Editing a minibinder against a Vibrionales acetyltransferase

The starting design is a helical minibinder of 68 residues with no reliably predicted way of sitting on its target, an acetyltransferase from Vibrionales. All structures and binding changes here are computed from modelled interfaces, not measured.

Target sequence: MTIVTRRALLVPYNDSLQSEFLMLNCCAINRAQMNGAHTVSSAKKLFEKVLNDRNIYAMAVLDSHTRDFIGHVFISDLDSQPELGYIFDKDYWGRGIASEVLQAFFPKAVRDLNLDRVLATANVGHEPSVRILQKLGFKLNAHKKDTFGPYDEYLFTSDVVEAQPLLVGNLA

Starting binder sequence: DLNDVLKSKADRKFFFDLFIAADDRLLSKDQAREIFRSYLASGNLGLTEEEFAEVERSFERELKDIFA

Computed backbone of the complex, before any changes:
């Protein structure tokens, strides 16, 4: 389904967006917070997973006026520990677009997929990612490190457990 | 790094479409080079000499990786 914001359209991926996906993921600047650029071959393999793997919920982000591809948002590992990710083309940074898109995407994804817990990560010192995650309701969960350096793990917990499904039908 | 040097989205898309076709083996290495050189000759990319050299280097690096 399409999600509409003031400046963006979020649409499902299809084969027609392959070169846009590669332009996004084969750019070291775009992926500076995601462990660096893919090669063409590795990005093509990732694109096939995005199209076909039901363990990933991904949407392409288009500019609402020009329809230019500007990035994507996704939740991966749906069958285990769901994790929020996003990448926006460097030409669109610093305009508040990522925050606008994610504030529309994430609450809807949590509801539609019935997510209880969602992780996200931010490299230490990357304040724009931290601010976005805080706006979405994520809280710092752990400090971690990998081969690319230190990063922080953030956790979102849904109120779904606090919902009382037995209230519907007044407790059969 | 073609995404760093090429400012035009159309130019970047052209080169990534070319790389996809090469990786799919719809083009030989020499055919991809021919298309690349024709595009550079026909287009006003607005590049300095240093940027032009980087585009050529980045193209050859990626092409080598595709056909490795």
């Amino acid at each position: 389904m399409t999600i509409v914001t003031r400046r963006a359209l979020l649409v499902p991926y299809n084969d027609s967006l392959q070169s846009e996906f590669l332009m996004l993921n084969c750019c070291a600047i775009n992926r500076a917070q995601m462990n660096g650029a893919h090669t063409v071959s590795s990005a093509k393999k990732l694109f096939e997973k995005v199209l076909n793997d039901r363990n990933i919920y991904a949407m392409a982000v288009l500019d609402s006026h020009t329809r230019d591809f500007i990035g994507h948002v996704f939740i991966s590992d749906l069958d285990s520990q769901p994790e929020l990710g996003y990448i926006f083309d460097k030409d669109y940074w610093g305009r508040g677009i990522a925050s606008e898109v994610l504030q529309a995407f994430f609450p809807k994804a949590v509801r539609d997929l019935n997510l209880d817990r969602v992780l996200a990560t931010a490299n230490v010192g990357h304040e724009p990612s931290v601010r976005i995650l805080q706006k979405l309701g994520f809280k710092l969960n752990a400090h971690k490190k990998d081969t690319f350096g230190p990063y922080d793990e953030y956790l979102f917990t849904s109120d779904v457990v606090e919902a009382q499904p037995l209230l519907v039908g007044n407790l059969a | 790094d073609l995404n760093d040097v090429l400012k035009s989205k159309a130019d970047r898309k052209f080169f990534f479409d070319l790389f996809i076709a090469a990786d799919d083996r719809l083009l030989s290495k020499d055919q991809a080079r021919e298309i690349f050189r024709s595009y550079l000759a026909s287009g006003n990319l607005g590049l300095t000499e240093e940027e032009f050299a980087e585009v050529e280097r980045s193209f050859e690096r990626e092409l080598k990786d595709i056909f490795a």

The first candidate, R12Q in the binder's first helix, is predicted to be advantageous. The binder now takes a definite position, with Gln12 against the target's Met23. A neutral side chain may suit this greasy neighbor better than charged arginine. The edit is kept.

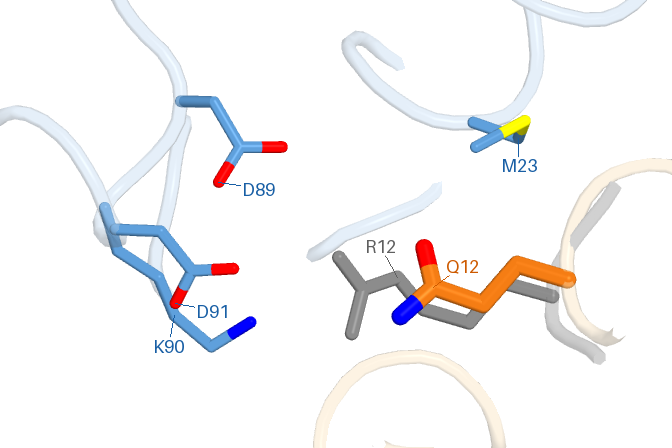
R12Q near target Met23 and Lys90, with the old side chain gray, the new one orange and target residues blue. The close-ups each come from a single predicted structure, whose polar contacts are dashed; the text follows the consensus of the predictions, so the two can differ.

N3V, in the binder's opening loop, is predicted to be tolerated, without gain. Asn3 touches the target's Cys27 and hydrogen-bonds with its Met23 backbone and Lys90. Valine gives up those bonds and packs against target Met23 and Cys27, apparently an even trade. Asn3 stays.

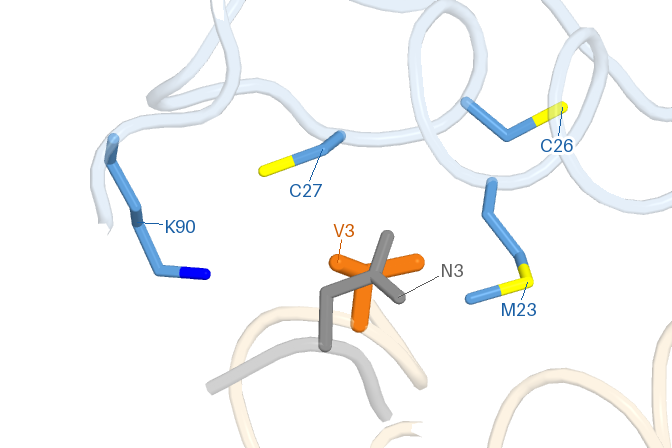
N3V beside target Met23, Cys27 and Lys90.

Together, F16I and D23H in the first helix are computed to be favorable. Like phenylalanine, Ile16 covers the target's hydrophobic Leu22, Met23 and Cys26, but it reaches target Ser19 instead of Val40. His23 rests against the target's Ser41 and Lys44, where aspartate made a hydrogen bond and a salt bridge.

Elsewhere, binder Asp4 gains hydrogen bonds to the target backbone at Ala28 and Ile29, while binder Gln12, Lys13 and Ile20 lose contacts. This candidate cannot separate the two edits, and both carry forward.

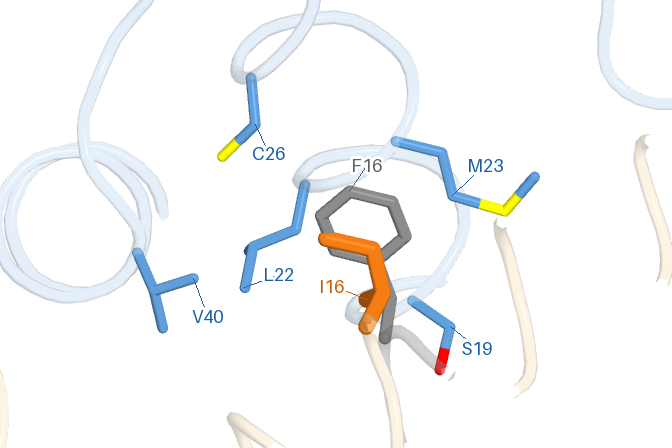
F16I among target Leu22, Met23 and Cys26.

The next candidate combines D4M, Q12M and I20N, and is predicted to be severely damaging. The binder can no longer be placed reliably. Methionine cannot reproduce Asp4's hydrogen bonds, and polar asparagine replaces an isoleucine that lay against the target's Gln18 and Leu22. Either could contribute, and all three edits are dropped.

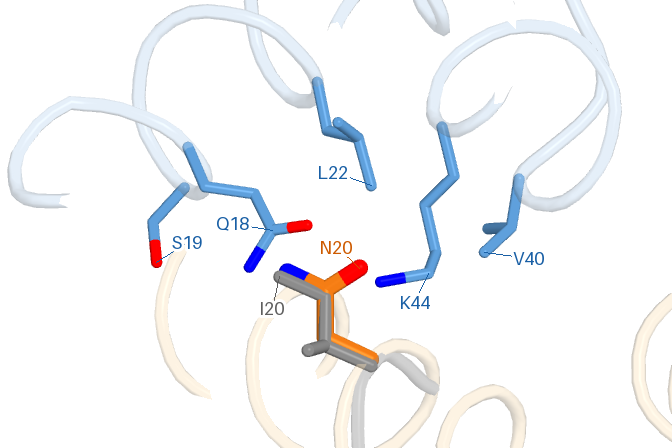
I20N, overlaid on the earlier pose, near target Gln18 and Leu22.

Pairing D1S at the binder's tip with E62V in its third helix is computed to be unfavorable. Ser1 gains a hydrogen bond to the target's Cys26 backbone. Valine, however, loses Glu62's packing against target Thr39 and Val40 and its hydrogen bond to the Val40 backbone. Binder Asp65 also loses its bond to target Ser41. The pair is set aside.

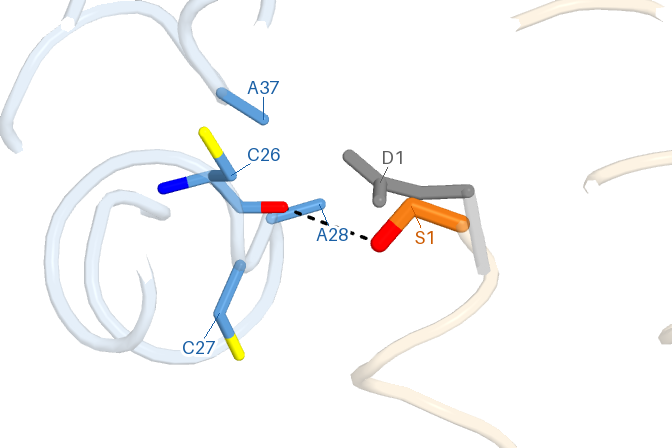
D1S near target Cys26, Ala28 and Ala37.

D1S alone is predicted to be advantageous. Where aspartate only grazed the target, the small serine again hydrogen-bonds to its Cys26 backbone, a likely source of the gain. This points to E62V as the previous candidate's problem. Ser1 joins the best design so far.

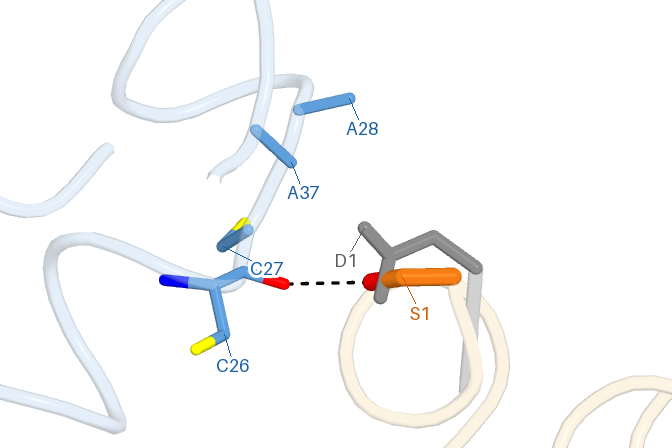
D1S beside target Cys26, Cys27 and Ala28.

A candidate carrying N3V, F19L and V55L is computed to be favorable. Asn3 now makes only glancing contact, whereas Val3 nestles against the target's Cys26 and Cys27, suitable partners for a nonpolar group. In the first helix, Leu19 retains phenylalanine's contact with target Val40. Position 55, in the third, has no lasting target contact either way. All three edits are kept, though none can take individual credit.

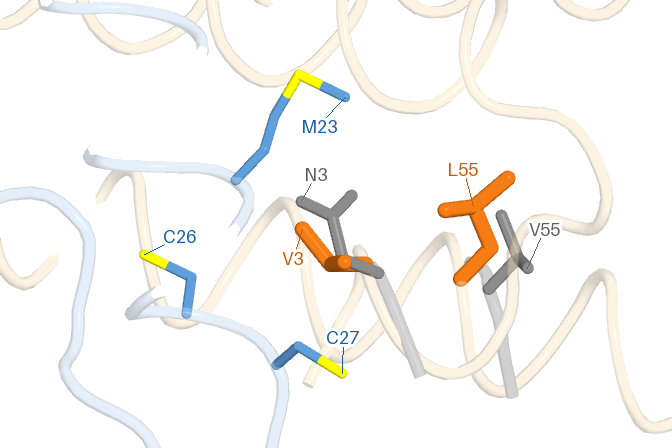
N3V and V55L, shown with target Met23, Cys26 and Cys27.

I16L is predicted to be strongly damaging. Leucine still meets the target's Leu22 and Met23 but misses Cys26, and binder Lys13 comes away from target Ser19. Since leucine and isoleucine are the same size, the fit probably depends on where the side chain branches. Ile16 stays.

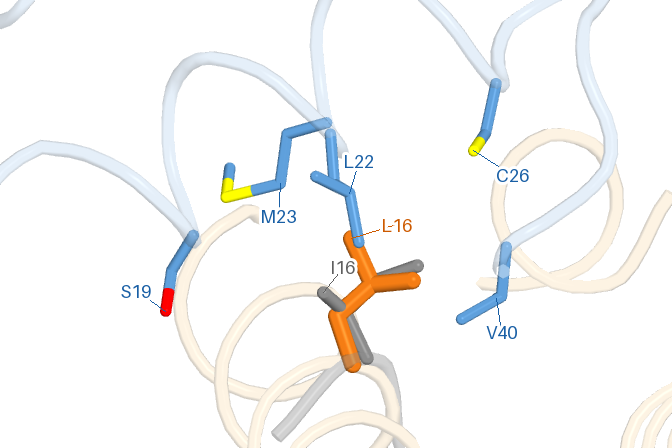
I16L with target Leu22, Met23 and Cys26.

The computed effect of Q12M is neutral. Gln12 by now only brushes the target's Met23, and methionine packs against it more fully without evident benefit, so glutamine remains. This also makes Q12M an unlikely culprit in its earlier combination with D4M and I20N.

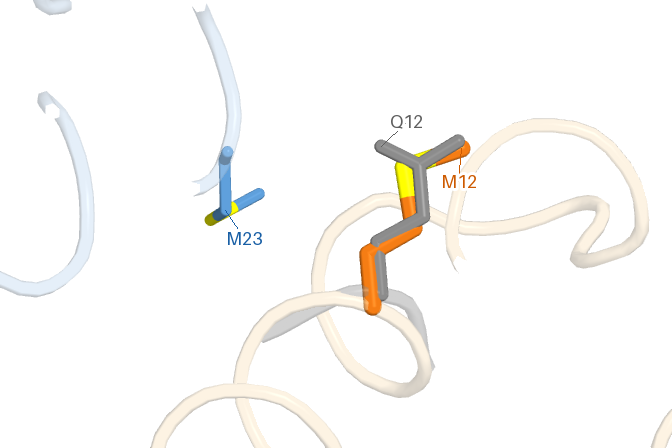
Q12M next to target Met23.

Combining K13W, E62H and D65H is computed to be highly unfavorable, leaving no dependable binding arrangement. Before the edits, Lys13 lay along the target's Ser19 and Met23, while Glu62 and Asp65 hydrogen-bonded to its Val40 backbone and Ser41. Rigid rings may be poor substitutes for these side chains, but the blame cannot be divided. None is kept.

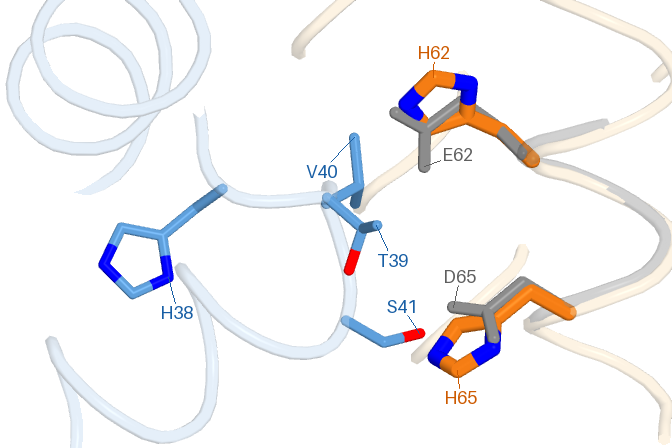
E62H and D65H, overlaid on the earlier pose, near target Thr39, Val40 and Ser41.

D4W, K13H and D17N together are predicted to be very damaging. Trp4 touches the target's Cys27 but lacks aspartate's bond to its Ala28 backbone, and binder Ser1 and Val3 lose their holds too, suggesting that the bulky ring displaces the loop. Asn17 loses Asp17's hydrogen bond to target Ser19. New contacts, including a bond from His13 to target Glu20, do not compensate, and the candidate is discarded.

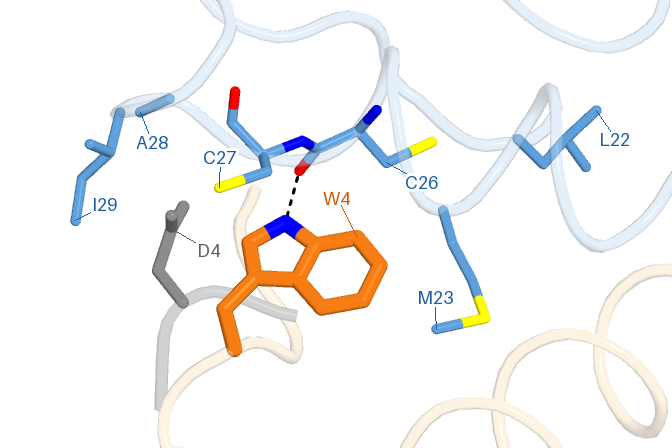
D4W beside target Cys26, Cys27 and Ala28.

In the first helix, K9V is computed to be unfavorable. Lys9 lays its long chain against the target's Met23 and forms a salt bridge with its Asp89, despite the positive target Lys90 nearby. Short, uncharged valine loses the bridge and most of the packing. Lysine is retained.

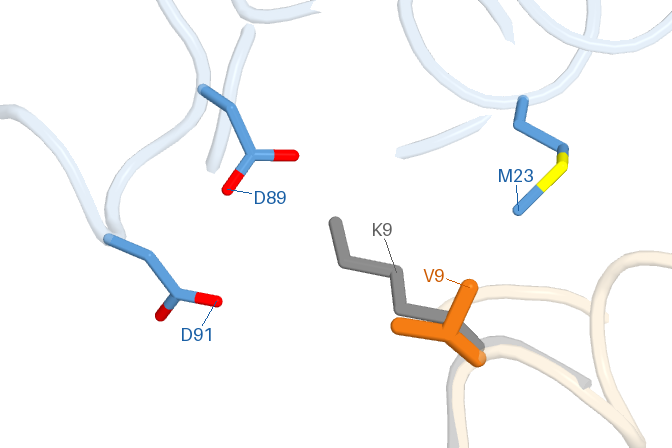
K9V near target Met23 and Asp89.

I66F, in the third helix, is predicted to be damaging. Isoleucine only skims the target's Val40 and Ser41, and phenylalanine finds no consistent contact. These marginal contacts do not explain the result well. Ile66 stays.

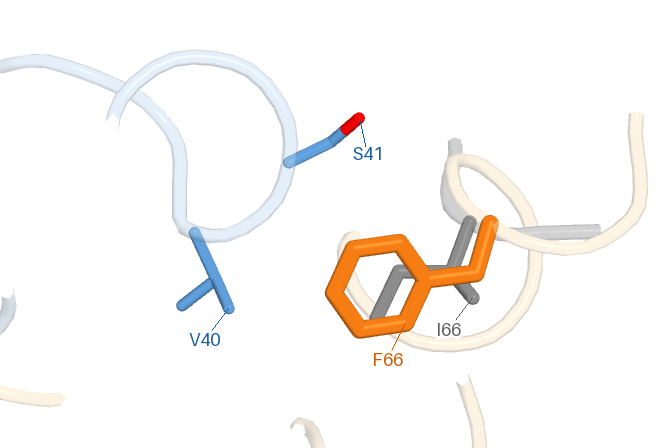
I66F with target Val40 and Ser41.

The edit K13R is predicted to be tolerated. Arginine preserves lysine's packing against the target's Ser19 and Met23 and adds a salt bridge to its Glu20. That brings no net gain, perhaps because surface charges are already well satisfied by water. The best design so far is unchanged.

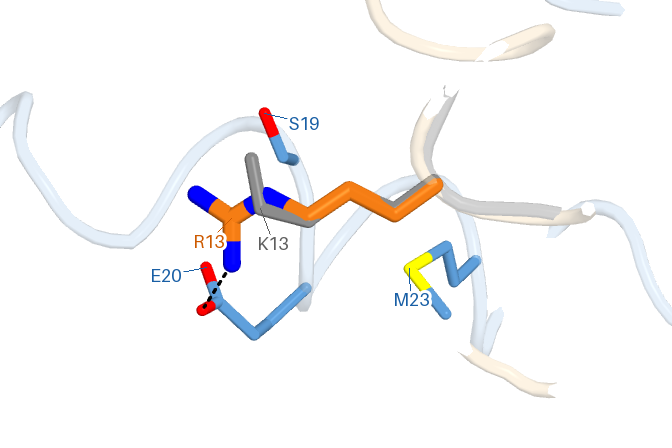
K13R beside target Ser19, Glu20 and Met23.

H23D with E34A is computed to be neutral. Asp23 regains its salt bridge to the target's Lys44, while target Ser41 loses both histidine's packing and the hydrogen bond from binder Asp65. Position 34, in the second helix, makes no regular target contact before or after. Neither edit is adopted.

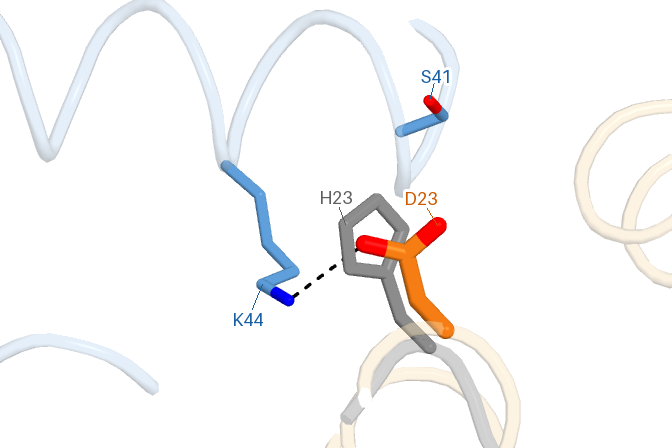
H23D near target Ser41 and Lys44.

Two first-helix edits, I20M and D24K, are jointly computed to be strongly unfavorable. Met20 keeps contact with the target's Leu22 but shifts from its Gln18 to Lys44. Lys24 removes Asp24's salt bridge to that same lysine and brings a like charge instead. The reversal is a plausible cause, though methionine may contribute. Both are dropped.

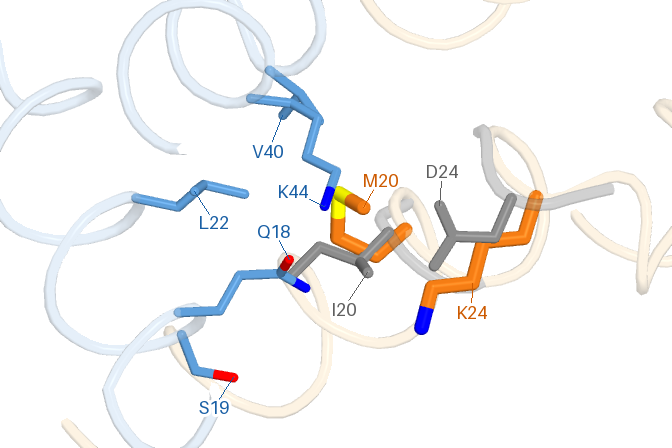
I20M and D24K with target Gln18, Leu22 and Lys44.

For K13Y plus I20S, the predicted effect is severely damaging. The binder adopts a different pose, with Tyr13 against the target's Thr39 rather than its Ser19 and Met23. Small, polar Ser20 loses isoleucine's packing against target Gln18 and Leu22. Either edit could drive the move, and neither is kept.

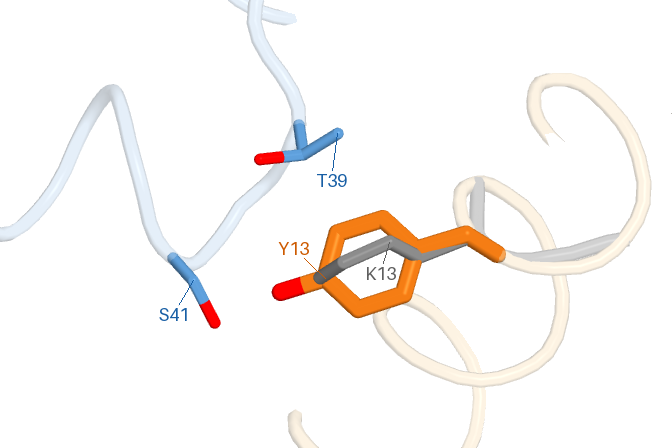
K13Y near target Thr39 and Ser41, with the old binder overlaid on the new pose.

On its own, H23D is predicted to be tolerated, and His23 stays. The edit again exchanges contacts with the target's Ser41 for a salt bridge to its Lys44. Since undoing D23H changes so little, F16I probably supplied that pair's earlier gain, although the surrounding design has since changed.

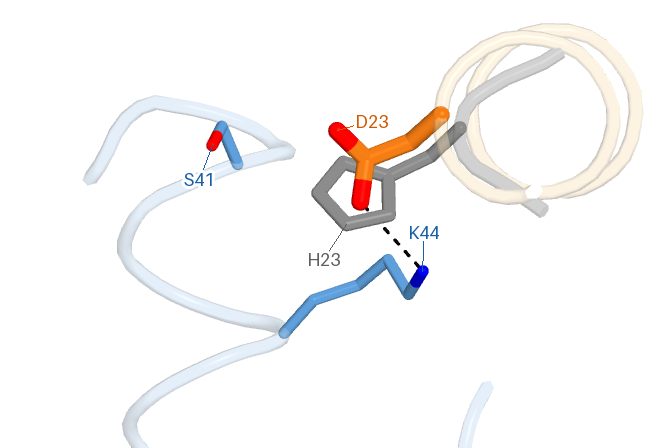
H23D alongside target Ser41 and Lys44.

K9E is computed to be unfavorable and is not adopted. Glutamate keeps the packing against the target's Met23 but cannot form a salt bridge with its Asp89. Valine lacked that bridge too, suggesting that Lys9's positive charge matters.

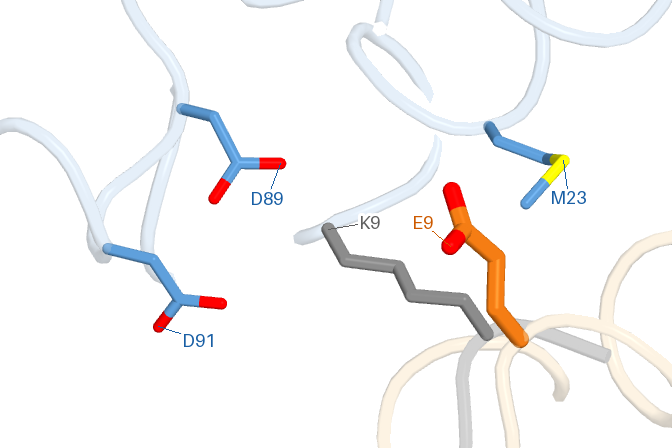
K9E near target Met23 and Asp89.

The best design overall carries D1S, N3V, R12Q, F16I, F19L, D23H and V55L. It has a confidently modelled interface and is predicted to bind far better than the starting design.

Final binder sequence: SLVDVLKSKADQKFFIDLLIAAHDRLLSKDQAREIFRSYLASGNLGLTEEEFAELERSFERELKDIFA

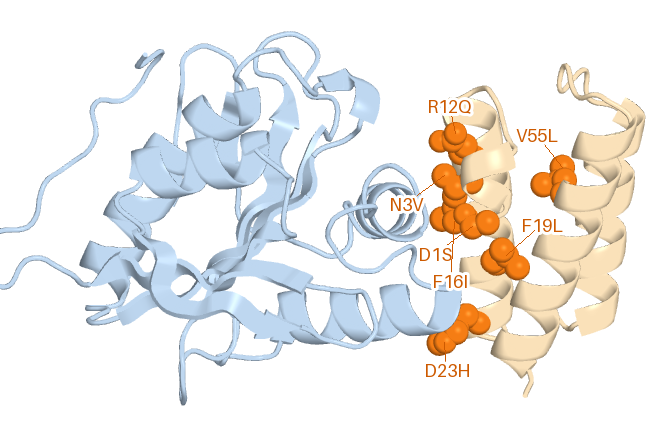
The final complex, with the target pale blue, the binder pale orange and side chains that differ from the start as orange spheres.

The predictions favor a binder whose first helix covers the target's Leu22, Met23 and Cys26 with closely fitting hydrophobic side chains. Isoleucine at binder position 16 is the clearest preference. Ile20 also appears valuable, though it is only ever edited alongside other positions, and Leu19 extends the packing to target Val40. In the opening loop, the favored arrangement has Ser1 and Asp4 bonding to the target backbone, with Val3 against its cysteines.

Around this center, the predictions favor complementary polar groups: binder Lys9 facing target Asp89, binder Asp24 facing target Lys44, and binder Asp17 and Glu62 hydrogen-bonding to the target's Ser19 and Val40 backbone, respectively. The binder has room for glutamine or methionine at 12, lysine or arginine at 13, and histidine or aspartate at 23. The predictions argue against leucine at 16, arginine at 12, valine at 62, phenylalanine at 66 and losing the positive charge at 9. Less certainly, because the edits come in groups, they also discourage rings at 4 or 13, small polar residues at 20 and a positive charge at 24.